# An antibody Fv against a plasmid stabilization system protein

Our target was the plasmid stabilization system protein from Verrucomicrobiota: MIRELLRSDYFAADFEIAYAWYWRTAGESIARRYLEAVIRSVESLQRIPGQGRPRYFSHPELADIRSWRVAPPFDAHLVFYRCSENAVLLFRLLHGRRNLPSRLLEPPSAD

The starting Fv, numbered sequentially along each chain, was: VH: QVQLVQSGAEVKKPGASVKVSCKAFGYTDTDSYIHWVRQAPGQGLEWVGWIDNDSGETNYAQKFQGRVTMTRDTSISTAYMELSRLRSDDTAVYYCARRRHYSPRLPIWGQGTMVTVSS VL: DIQMTQSPSSVSASVGDRVTIACRASESVSYYFNWYQQRPGKAPQLLIYATLVLGSGVPSRFSGSGSGTDFTLTINSLQPEDFATYYCQQILTDSLTFGGGTKLEIK

Every structure and binding effect here came from prediction, not measurement.

## CDR-H3 and the light-chain loops

We began with heavy-chain Y102→H / light-chain Y31→R. The first tyrosine lay against target A20, W23 and R24; the second covered target E36, I39, R40 and E43, hydrogen-bonding to E43. With both mutations in place, the binder was predicted to fall far short of the running best, our starting design. No reliable pose emerged. Arginine might seem a natural partner for those glutamates, but one or both tyrosine rings probably supplied packing that was hard to replace.

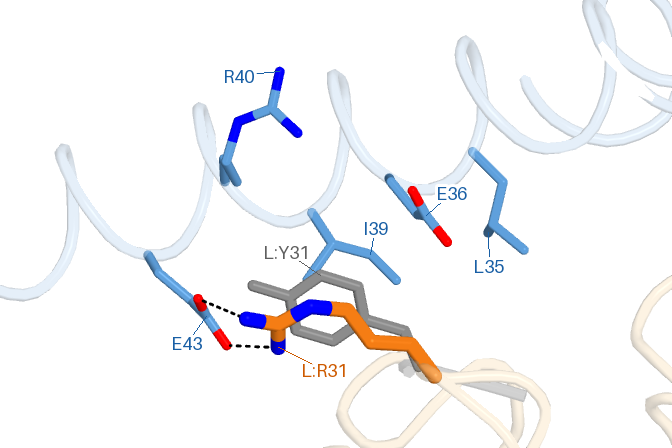
Light-chain Y31→R beside target E36, I39, R40 and E43, with the old side chain gray, the new one orange and target residues blue. Each close-up shows one of several predicted models, with close polar atoms joined by dashes; the description keeps to bonds found in a majority of the models.

Next came heavy-chain P104→R / light-chain Y32→V. The proline touched target Y19 and L35, while the tyrosine touched target R32 and L35 and hydrogen-bonded to the R32 backbone. The pair greatly weakened predicted binding. The complex was too uncertain to read, though both mutations plausibly disturbed the nonpolar cover over target L35.

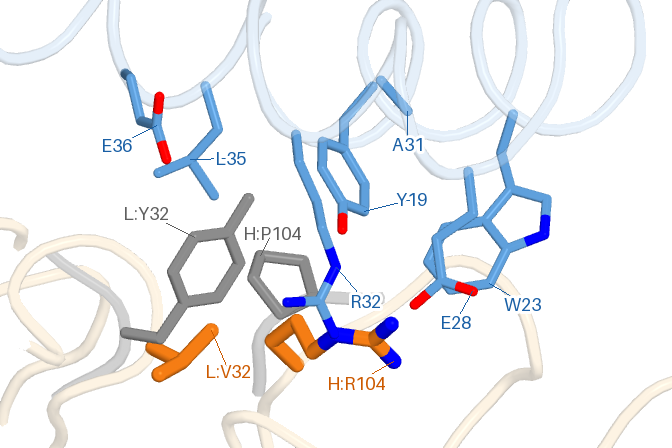
Heavy-chain P104→R / light-chain Y32→V, overlaid on the earlier pose near target Y19, R32 and L35.

Light-chain L52→A shortened a leucine that nestled among target L5, R7, I39 and V42, with a backbone hydrogen bond to R7. This mutation was expected to lower affinity sharply. It gave no dependable pose, but the likely reason was simple: a methyl group could not fill the leucine's largely hydrophobic niche.

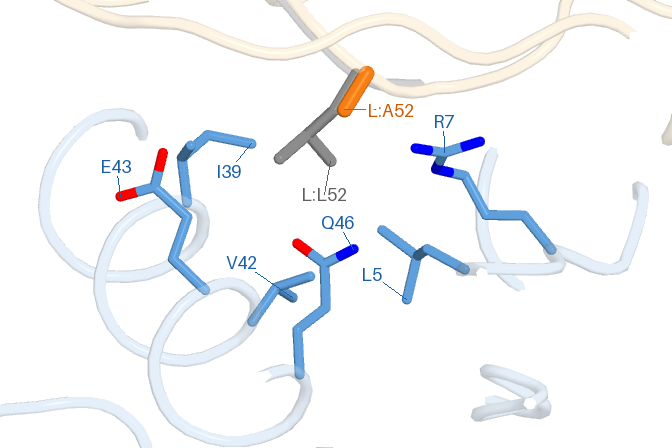
Light-chain L52→A, overlaid on the earlier pose near target L5, R7, I39 and V42.

Then we looked at heavy-chain Y102→W / light-chain A50→K, changing the tyrosine on target A20, W23 and R24 and the alanine against target F15. The predicted call was much reduced binding. The binder could not be placed with confidence. A long, charged lysine may have been a poor fit beside target F15, or the tryptophan too bulky.

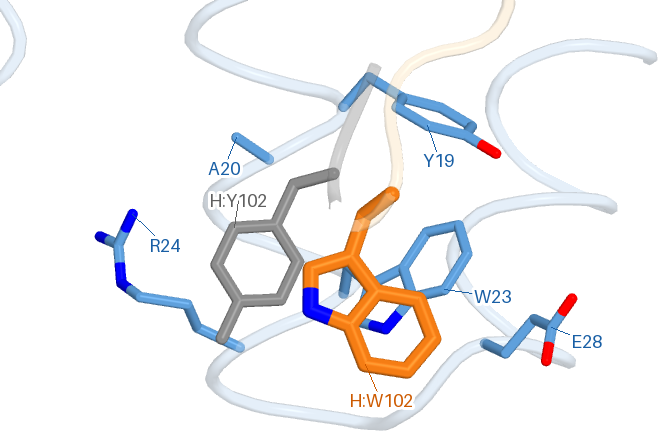
Heavy-chain Y102→W, overlaid on the earlier pose near target A20, W23 and R24.

Heavy-chain Y102→T / light-chain L52→R altered that same tyrosine, along with the leucine beside target I39 and V42. With these, the binder was expected to bind far less tightly. Again the pose was uncertain. Threonine lacked the ring's reach, and arginine may have brought charge into a greasy site; either could have been responsible.

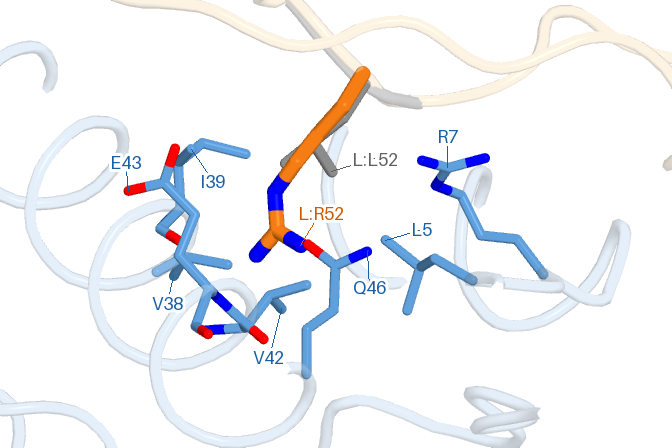
Light-chain L52→R, overlaid on the earlier pose near target L5, R7, I39 and V42.

## Around target R32 and the strand carrying R7

In light-chain L54→W / L92→R, the first leucine only grazed target R7, and the second made a backbone hydrogen bond to target R32. In the prediction, this design roughly matched the running best, and it was not kept. The tryptophan rested on target R7, and the arginine preserved the backbone bond. Elsewhere, hydrogen bonds formed to target E36 and R32, while one to E43 and a contact with L5 disappeared, so gains and losses may have cancelled.

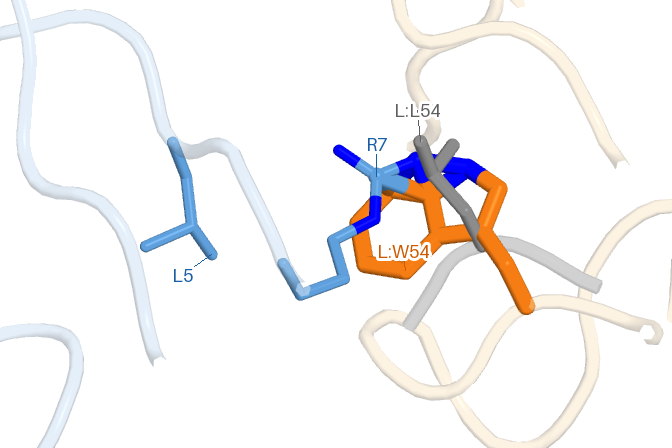
Light-chain L54→W beside target L5 and R7.

Light-chain Y32→F / L92→Y changed two residues hydrogen-bonded to target R32, the tyrosine also leaning on R32 and L35. The pair greatly strengthened predicted binding, giving us a new running best. The phenylalanine gave up its hydrogen bond but touched target R32, L35 and E36. The new tyrosine kept the backbone bond and lay against target R32, and heavy-chain Y102 gained a backbone bond to target Y19. Aromatic rings suit arginine's long side chain and flat tip, which may explain the gain.

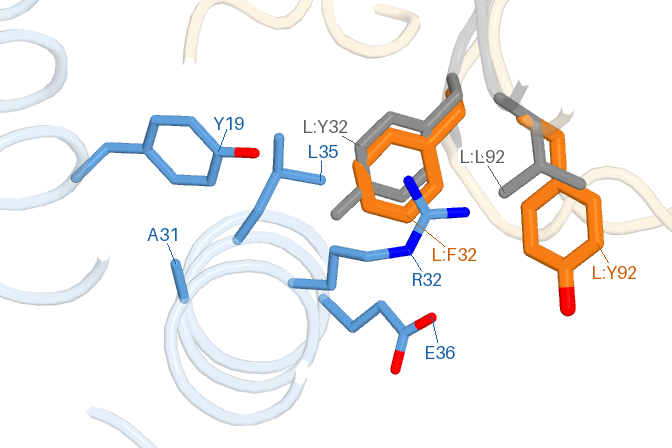
Light-chain Y32→F / L92→Y beside target Y19, R32, L35 and E36.

On that background, light-chain F32→Y / G55→Q restored the hydroxyl to the ring on target R32, L35 and E36, and replaced a glycine with no stable target contact. These mutations were expected to lower affinity. The ring no longer touched target E36, and the glutamine found no partner. Light-chain S56 gained a hydrogen bond to target D9, but light-chain A50 and L52 lost packing. This suggested a preference for phenylalanine, although removing the flexible glycine could also have hurt.

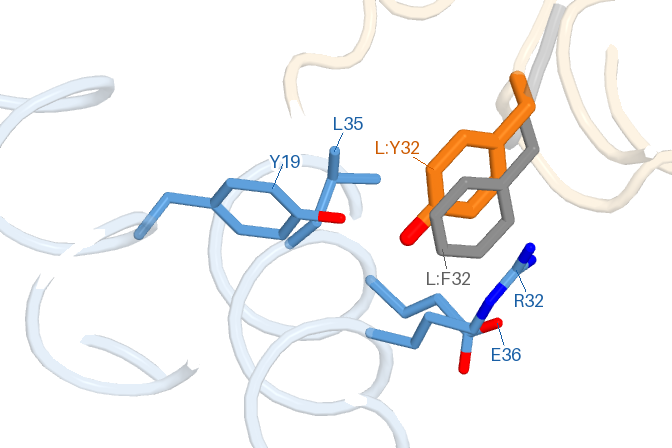
Light-chain F32→Y beside target Y19, R32, L35 and E36.

What about light-chain F33→L, at a residue with no lasting hold on the target? The predicted call was enhanced binding, and this became the running best. The leucine made no lasting contact either, but light-chain S60 now touched and hydrogen-bonded to target E4. Direct contacts did not explain the result; perhaps the light chain settled differently.

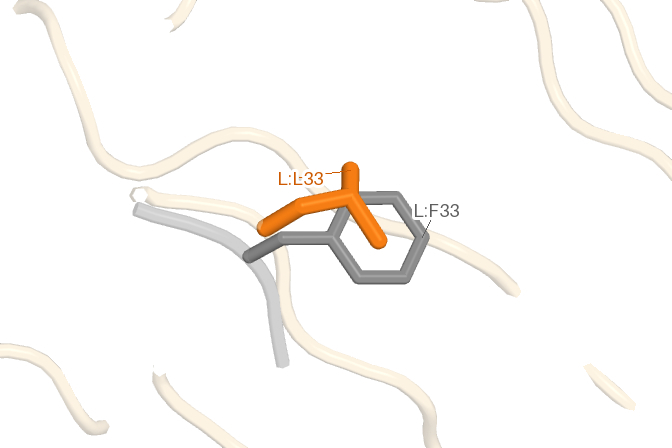
Light-chain F33→L, with no target residue near enough to draw.

## Light-chain CDR-L2 and its flanks

Heavy-chain D31→E / light-chain Y49→N changed an aspartate without a regular target partner and a framework tyrosine that touched target F15 and hydrogen-bonded to E16. The binder was expected to bind much less tightly. Neither new residue held onto the target, and despite gains at target R32 and E36, other contacts with L35, I39 and E43 were lost. Losing the tyrosine seemed the likelier cause, though this pair could not establish that.

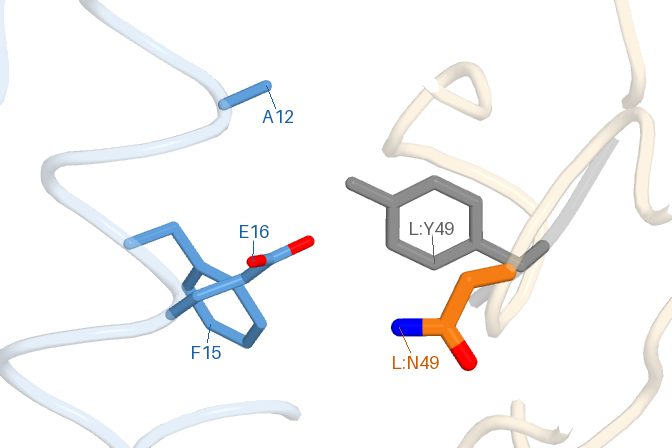
Light-chain Y49→N beside target A12, F15 and E16.

Light-chain S30→R / L52→W replaced a serine hydrogen-bonded to target E36 and the leucine, which now sat against target I39, V42 and E43. In the model, this binder appeared to underperform the running best by a wide margin. Yet the arginine formed a salt bridge with target E36, and the tryptophan reached target L5, R7, I39, V42 and L90. Meanwhile, light-chain A50 lost its contact with target I39, and light-chain G55 and S60 lost hydrogen bonds to target R7 and E4. The larger residues may have made their contacts at the expense of others.

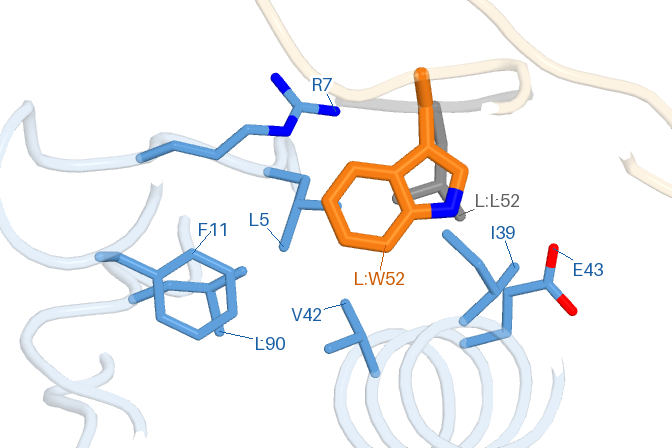
Light-chain L52→W among target L5, R7, I39, V42 and L90.

Light-chain Y49→L changed only the tyrosine on target F15 and E16. It greatly weakened predicted binding. The leucine merely brushed target E16, and contacts elsewhere shifted both ways. Since asparagine had also lost these interactions, the site apparently needed tyrosine's reach, with a ring for packing and a hydroxyl for bonding.

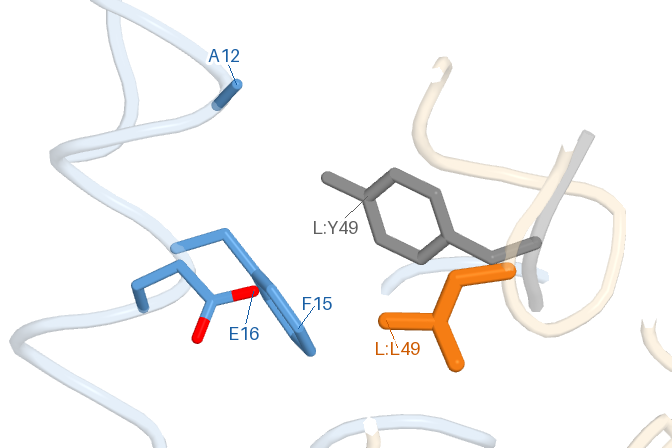
Light-chain Y49→L beside target A12, F15 and E16.

Light-chain L54→V altered a leucine that by now made a backbone hydrogen bond to target R7. The mutation was expected to lower affinity. Valine scarcely reached that arginine, and light-chain S60 let go of target E4 and L6. Tryptophan had been tolerated here in an earlier pair, so the trouble may have been valine's shortness or its branching next to the backbone.

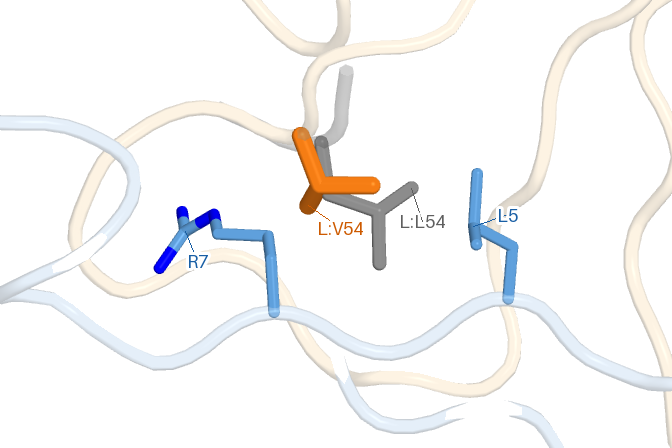
Light-chain L54→V beside target L5 and R7.

## Across the target's helices

Heavy-chain R105→L / light-chain A50→S changed an arginine salt-bridged to target E16 and an alanine tucked against target F15, L35 and I39. The prediction called for enhanced binding, and both were carried forward in the new running best. Leucine still touched target E16, without the bridge, and serine kept the alanine's contacts. Light-chain Y49 added packing against target E16, and light-chain Y92 added a hydrogen bond to target R32. Salt bridges can contribute little when water competes for the charges, which may have applied here, but neither mutation could be credited alone.

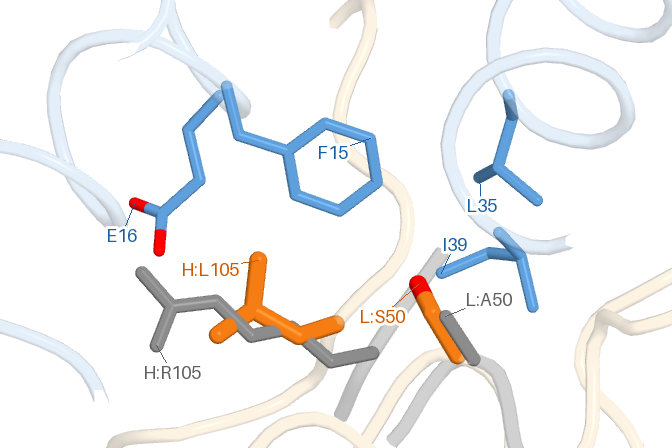
Heavy-chain R105→L / light-chain A50→S beside target F15, E16, L35 and I39.

Light-chain S30→Y / Y92→E replaced the serine bonded to target E36 and the tyrosine that both touched and bonded to target R32. The binder was expected to bind far less tightly. There was no trustworthy pose to inspect. Glutamate's complementary charge may have been a poor exchange for the ring, or the new tyrosine may have crowded the serine's site.

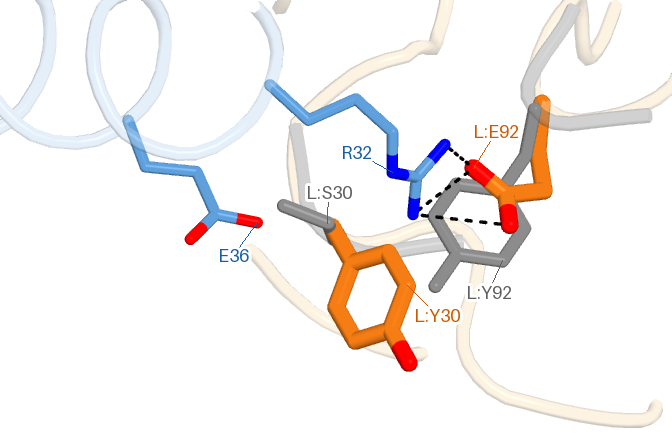
Light-chain S30→Y / Y92→E beside target R32 and E36.

Heavy-chain Y102→W / light-chain Y92→W enlarged one ring on target A20, W23 and R24 and another on target R32. With these in place, the binder was predicted to trail the running best by a long way. Its placement was unresolved. At least one site probably depended on tyrosine's particular shape or hydroxyl.

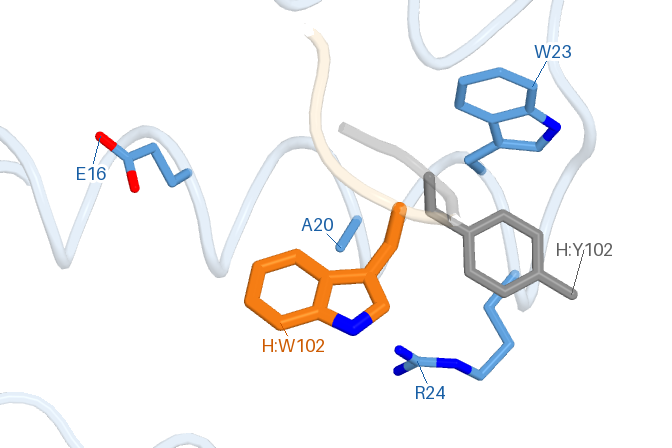
Heavy-chain Y102→W, overlaid on the earlier pose near target A20, W23 and R24.

## The interface as a whole

The best design overall carried heavy-chain R105→L and light-chain Y32→F / F33→L / A50→S / L92→Y, and was predicted to bind far better than the start.

Its sequence was: VH: QVQLVQSGAEVKKPGASVKVSCKAFGYTDTDSYIHWVRQAPGQGLEWVGWIDNDSGETNYAQKFQGRVTMTRDTSISTAYMELSRLRSDDTAVYYCARRRHYSPLLPIWGQGTMVTVSS VL: DIQMTQSPSSVSASVGDRVTIACRASESVSYFLNWYQQRPGKAPQLLIYSTLVLGSGVPSRFSGSGSGTDFTLTINSLQPEDFATYYCQQIYTDSLTFGGGTKLEIK

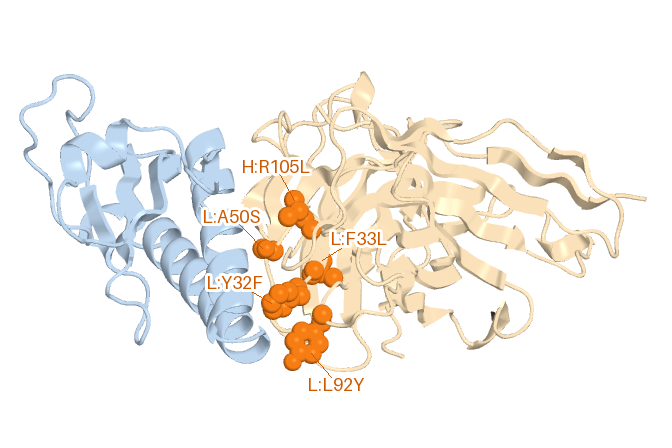
The final complex, with the target pale blue, the binder pale orange and side chains that differ from the start as orange spheres.

So what did this target want? On the light chain, the predictions most clearly favored tyrosine at 49 against target F15 and E16, and leucine at 52 beside target I39. They also favored leucine at 33, and leucine over valine at 54, where the backbone met target R7. Paired mutations supported light-chain F32 and Y92 around target R32, Y31 along target E36 to E43, and small residues at light-chain 30 and 50.

On the heavy chain, also judging from pairs, the predictions favored Y102 against target A20, W23 and R24, and P104 against target Y19 and L35. Leucine served at heavy-chain 105 without a salt bridge.

They argued against shrinking or enlarging the well-fitted side chains, and against trading rings for charges just because an opposite charge lay nearby. The predicted preference was for snug aromatic and aliphatic packing on the target's helices, with the hydrogen bonds to its strand left intact.